Interviewer: The target is an ArsR/SmtB family transcription factor from Rhodoblastus: MDVKGLDIDLIDSAADEACDLIKALAHPARLRIVCALSGRECNVTALAEAAEVPISTISRHLALLRKDRIVKTRRSRQTVFYSLSGANVGKFVSTLAETFCAAAPPERQRRKA

The starting minibinder is: SEEEEEEEEEELMERFAVLLLEVDLKMEKKGLDEEFEKFHQKFDKEGFSKELLREVAAFLKKYGAYEEFREEFEELFKAAD

Where do they meet?

Designer: Every structure and binding effect here is computed, not measured. Binder helix 1 lays A17, V18 and L21 over a largely nonpolar target patch including V44, I55 and L62, while its acidic residues pair with target R66, K67 and R75. Helix 2 meets target S56, T57, S59, R60 and A63. All mutations are in the binder, and the best design so far is the parent sequence.

Interviewer: Is the effect of E22S+L25R+E28Y on affinity positive, negative or null?

Designer: Strongly negative, as predicted, with no reliable placement of the binder. Salt bridges from E22 to target R75 and E28 to target R66 lose their acids. Arginine also replaces a leucine beside that R66, plausibly adding repulsion.

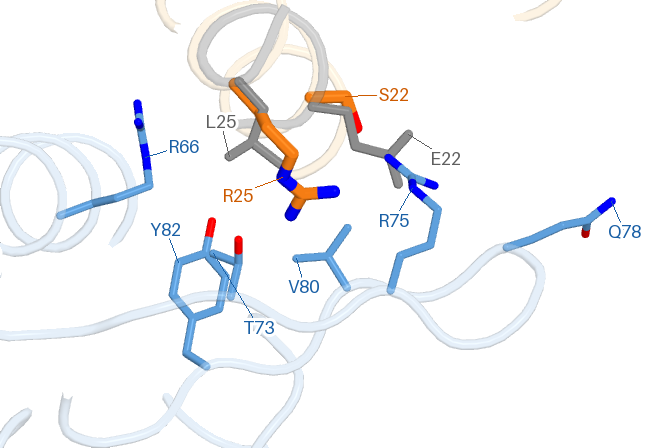
L25R and E22S, overlaid on the earlier pose near target R66 and R75, with old side chains gray, new ones orange and target residues blue. Each close-up shows one of several predicted models, with close polar atoms joined by dashes; the text counts only contacts that most of the models share.

Interviewer: Which binds more tightly, A17G+V18I+D24E or the parent sequence?

Designer: The parent, by a wide predicted margin. A17 touches target I55, V18 touches target V44, and D24 pairs with target R66 and K67. Glycine may loosen helix 1, but the variant's position is too uncertain to tell.

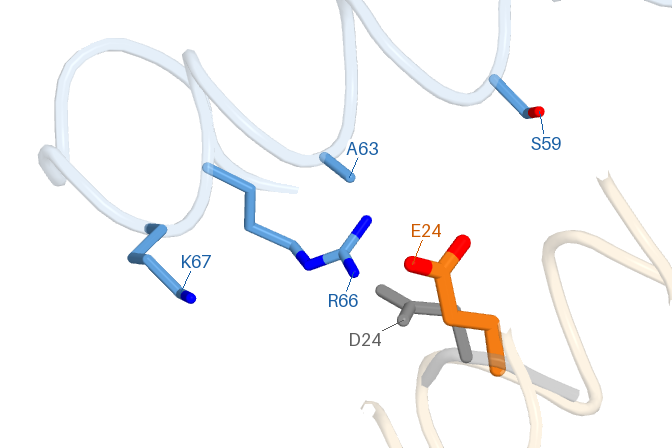
D24E beside target A63, R66 and K67.

Interviewer: Does E22D+H40D+D44N raise, lower or preserve binding?

Designer: It lowers predicted binding sharply, leaving no trustworthy arrangement. On helix 2, position 40 loses the ring lying against target R60 and A63, and position 44 loses the charge pairing with that arginine. Either could matter.

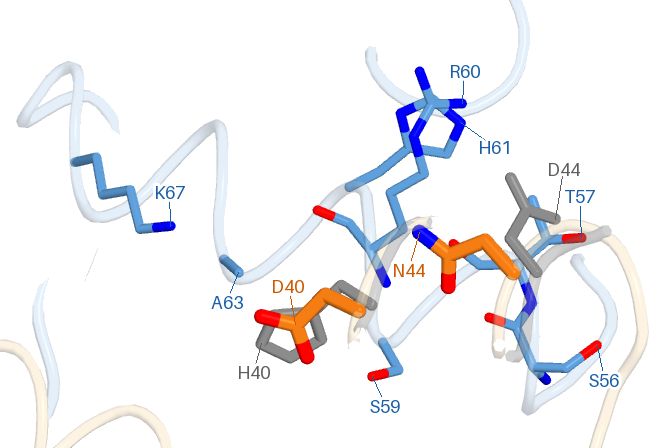
D44N and H40D, overlaid on the earlier pose near target T57, R60 and A63.

Interviewer: Tell me plainly whether E22D+H40F+E75D helps or harms.

Designer: It helps in the prediction and becomes the parent sequence. F40 keeps histidine's contacts with target R60 and A63 and adds S59, so a more hydrophobic ring may suit this surface. D22 still pairs with target R75, and binder position 75 has no stable contact. No mutation earns the credit alone.

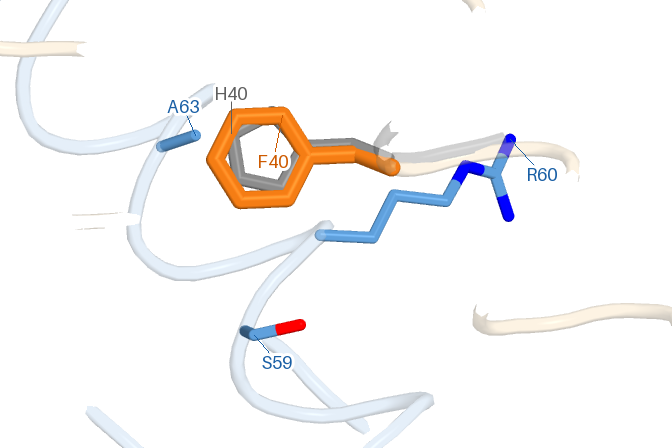
H40F against target S59, R60 and A63.

Interviewer: What effect does L21I+D24Q+L25D have?

Designer: A large negative one, in the model. The binder shifts, and I21 trades target L62 and A63 for Y82. Q24 gives up the salt bridge to target R66. D25 forms one instead, but E28 loses its own, and F40 slips off target S59 and R60.

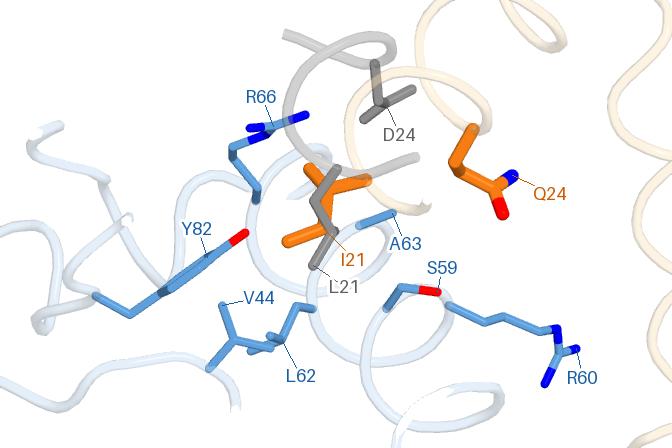
L21I and D24Q among target V44, S59, A63, R66 and Y82.

Interviewer: Compare L21T+L25E+E34K with the parent sequence. Which holds tighter?

Designer: The parent is predicted to, by far. The binder moves as T21 leaves leucine's patch and hydrogen-bonds to target Y82, while E25 leaves target R66 for T73 and R75. K34 has no lasting contact. The new polar bonds apparently cannot replace the lost packing.

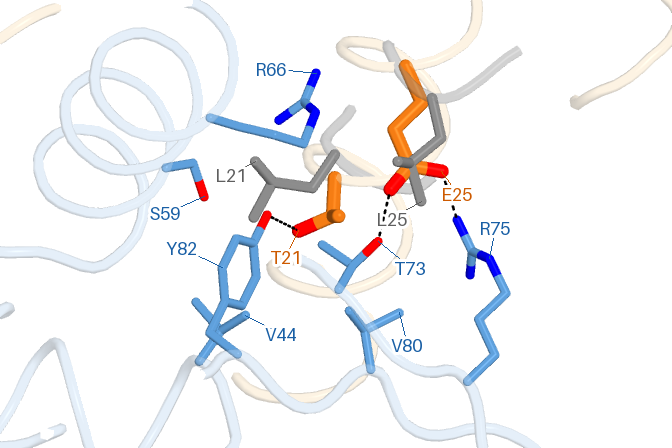
L21T and L25E near target T73, R75, V80 and Y82.

Interviewer: Consider E10K+L21T+L25D. Does binding rise, fall or hold?

Designer: Predicted binding falls steeply. T21 only grazes target R66 and Y82, D25 scarcely reaches that arginine, and position 10 stays unengaged. Binder M13 and A17 also lose target I55. Replacing both leucines with polar residues seems to weaken helix 1's seating.

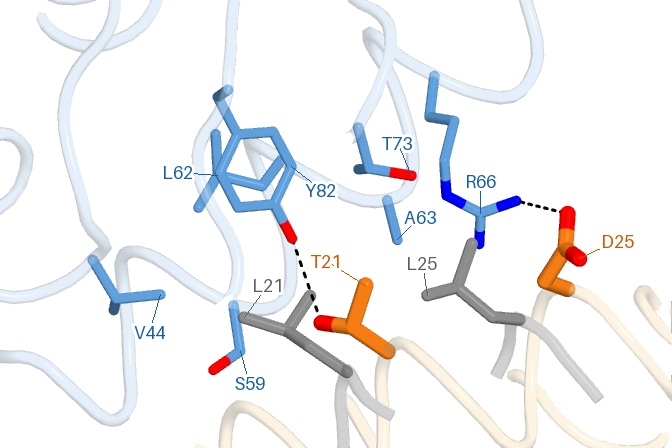
L21T and L25D near target L62, R66 and Y82.

Interviewer: Does E14L+E28Q+E37Q help or harm?

Designer: It harms predicted binding badly, and no dependable complex emerges. E14 rests against target T45 and I55, E28 pairs with target R66, and E37 brushes target K67. Removing their charges may weaken attraction to this basic site.

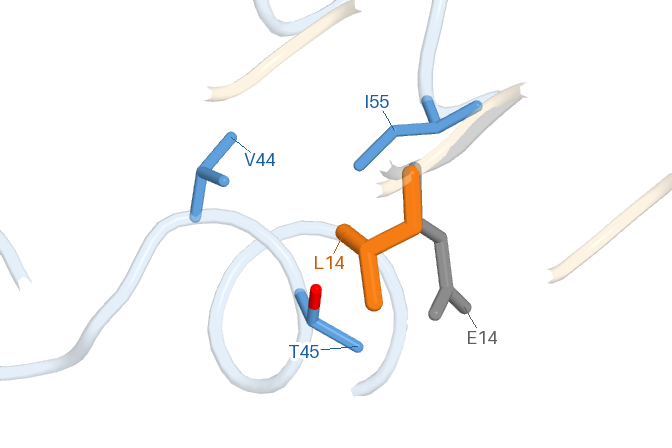
E14L, overlaid on the earlier pose beside target V44, T45 and I55.

Interviewer: Is E28D+F43L+D44S positive, negative or null?

Designer: Strongly negative for predicted affinity. D28 still pairs with target R66, and L43 still touches target S56. S44 keeps the hydrogen bond to target T57 but loses the packing there and the salt bridge to target R60. That is the clearest loss, though the smaller residue at 43 could contribute.

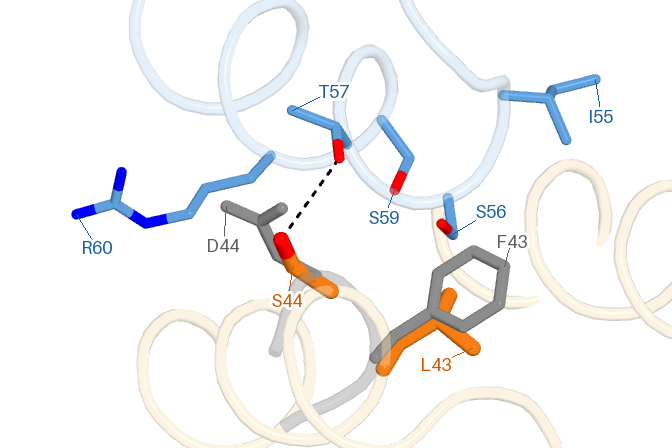
D44S and F43L beside target S56, T57 and R60.

Interviewer: Which binds more tightly, L21V+D44E+L60A or the parent sequence?

Designer: The variant is predicted to, so it becomes the parent. V21 stays nonpolar, keeping target S59, L62 and A63 while exchanging V44 for R66. E44 retains the bonds to target T57 and R60, and binder position 60 has no steady contact. Binder E14 gains target V44, and V18 gains target V80. This reseating may offset the salt bridges that D24 and E28 lose with target R66.

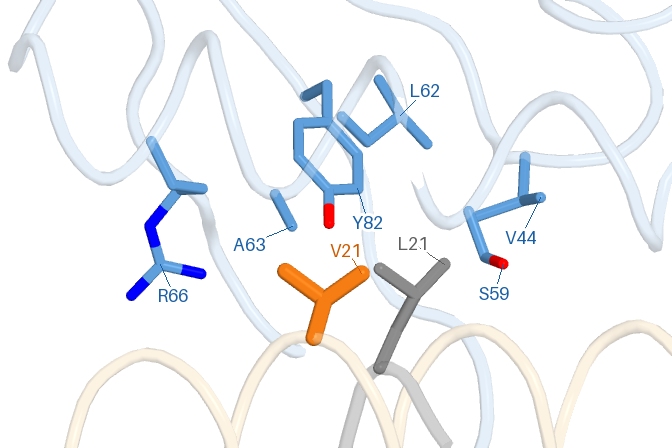
L21V among target S59, L62, A63 and R66.

Interviewer: Does M13V+E37D+E44D raise, lower or preserve binding?

Designer: It lowers it greatly, by prediction. V13 still meets target I55 and D37 still pairs with target R60, but D44 has no sustained contact, and D24 loses target K67. Aspartate at 44 made good contacts in earlier parents, so the reach needed probably depends on its surroundings.

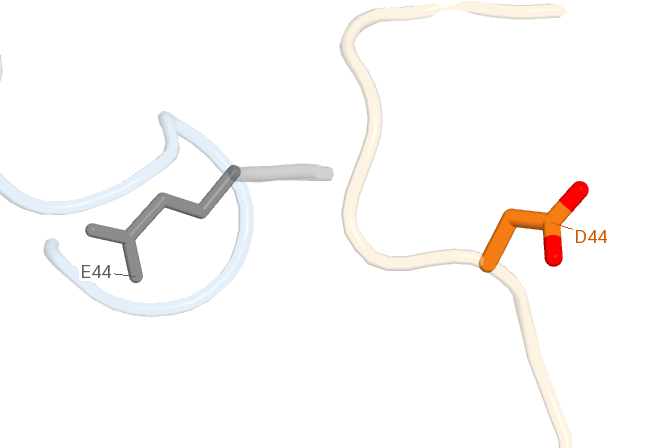
E44D, with the old binder overlaid on the new pose and no target residue close enough to draw.

Interviewer: Plainly, does E14K+L25F+F43W help or harm?

Designer: It harms modelled binding. K14 loses glutamate's hydrogen bond to target T45 and only skims that region. F25 moves from target K67 to R66, and W43 adds target I55. Meanwhile V21 loses target S59, L62 and A63, suggesting that the bulkier rings may prop it away.

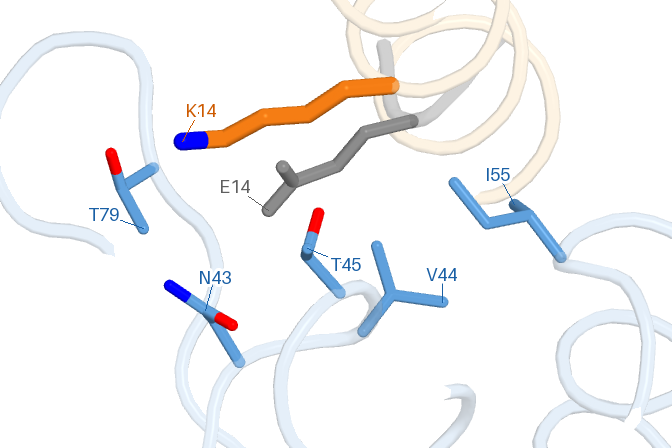
E14K near target N43, V44, T45 and I55.

Interviewer: What is the effect of E4S+D24Y+L25I?

Designer: Positive in the prediction, making this the parent sequence. Y24 exchanges a salt bridge with target K67 for packing against A63 and K67. I25 spans target R66 and K67, and position 4 stays out of contact. Arginine and lysine have long hydrocarbon stems, and covering them may outweigh the lost ion pairs, including binder D33's with target K67.

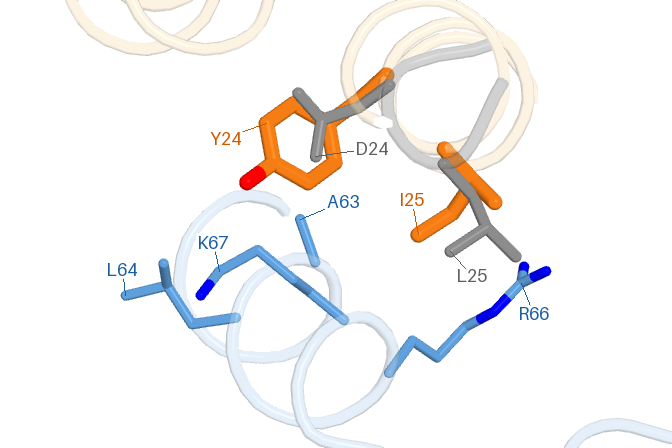
D24Y and L25I against target A63, R66 and K67.

Interviewer: Compare E28A+F40V+E44G with the parent sequence. Which is tighter?

Designer: The parent, with a large predicted lead. A28 lets go of target K67, as does Y24. V40 touches target S56 instead of S59, R60 and A63, while G44 trades target T57 for a backbone hydrogen bond to S56. The smaller residues probably leave too much surface uncovered.

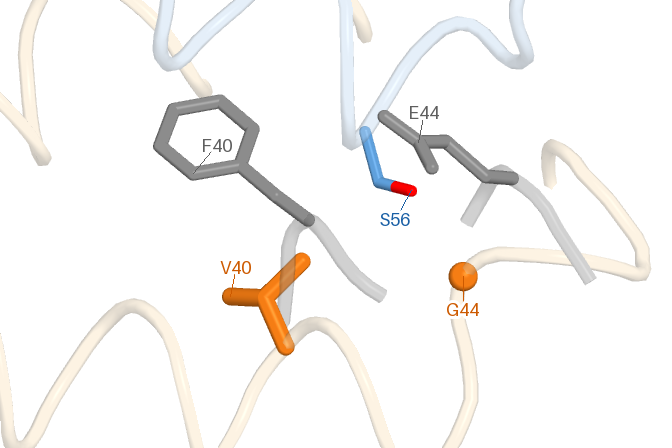
F40V and E44G near target S56, with the old binder overlaid on the new pose.

Interviewer: Consider M13Y+F40Q+E44T. Does it raise, lower or preserve binding?

Designer: It lowers expected binding considerably. Y13 keeps target I55. Q40 replaces the ring's broad packing with a hydrogen bond to target S59, and T44 leaves target T57 to bond with S56. Binder F43 loses target S59 too. Hydrogen bonds again seem a poor substitute for coverage.

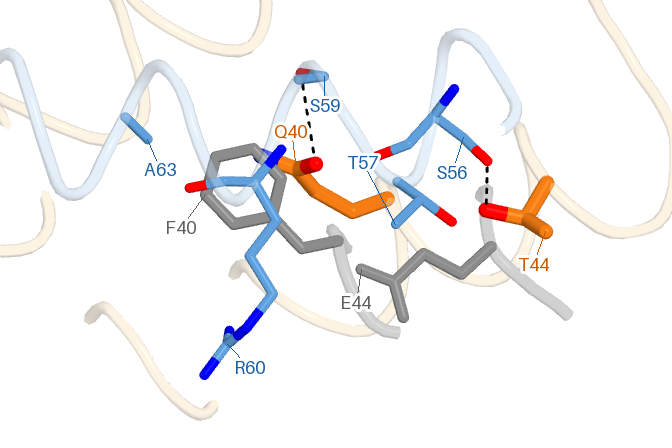
F40Q and E44T beside target S56, T57, S59 and R60.

Interviewer: Does M13L+A17W+I25D help or harm?

Designer: It does great harm in the model, which cannot place the binder reliably. M13 rests on target I55, and A17 lies close to target V44, I55 and S59, where tryptophan may not fit. D25 also removes the nonpolar cover over target R66 and K67.

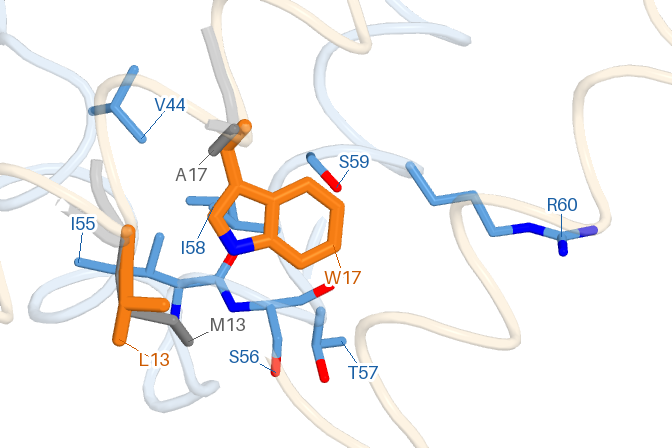
A17W and M13L, overlaid on the earlier pose near target V44, I55 and S59.

Interviewer: Is M13Y+V21P+D22K positive, negative or null?

Designer: Very negative, as computed, with no credible docking. Proline could disrupt helix 1 where V21 meets target S59, L62 and A63. K22 reverses a charge that pairs with target R66 and R75. Tyrosine's effect near target I55 cannot be separated from these.

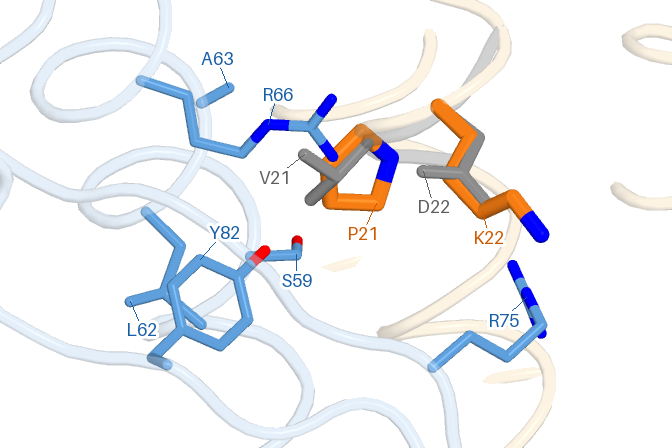
V21P and D22K, overlaid on the earlier pose near target L62, A63, R66 and R75.

Interviewer: Which design is best overall?

Designer: The one carrying E4S+L21V+E22D+D24Y+L25I+H40F+D44E+L60A+E75D. It is predicted to bind far better than the start, with a confidently modelled interface.

Its sequence is: SEESEEEEEEELMERFAVLLVDVYIKMEKKGLDEEFEKFFQKFEKEGFSKELLREVAAFAKKYGAYEEFREEFEDLFKAAD

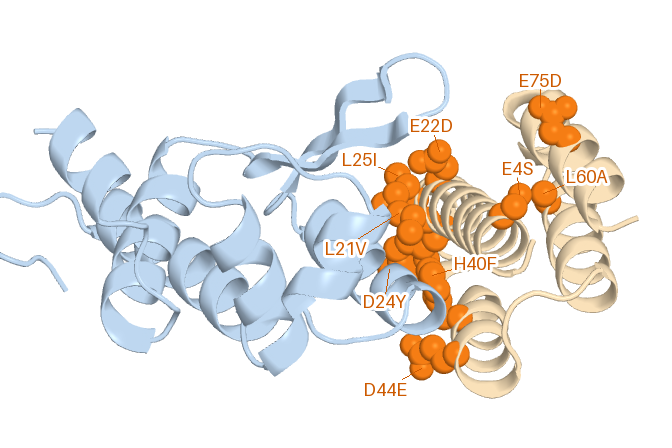
The whole final complex, with the target pale blue, the binder pale orange and side chains that differ from the start as orange spheres.

Interviewer: What does this target want from a binder?

Designer: The predictions favor nonpolar coverage with well-placed acids, though mutations come in groups, so individual preferences are inferences. On helix 1, they favor compact, nonpolar V21 against target S59, L62 and A63, flanked by M13 on target I55 and V18 on target V80. Y24 and I25 cover the target's A63, R66 and K67 region. An acid at 22 pairs with target R66 and R75, and E14 hydrogen-bonds to target T45.

On helix 2, they favor phenylalanine at 40 over target S59, R60 and A63, and at 43 over target S56 and S59. E37 pairs with target R60, and E44 rests on target T57.

They disfavor polar residues at 21, charges at 25, lysine at 14 or 22, and losing the ring at 40 or the acid at 44. Glycine or tryptophan at 17 and proline at 21 also look risky. A nearby target arginine does not always call for an acid, since covering its stem may serve better.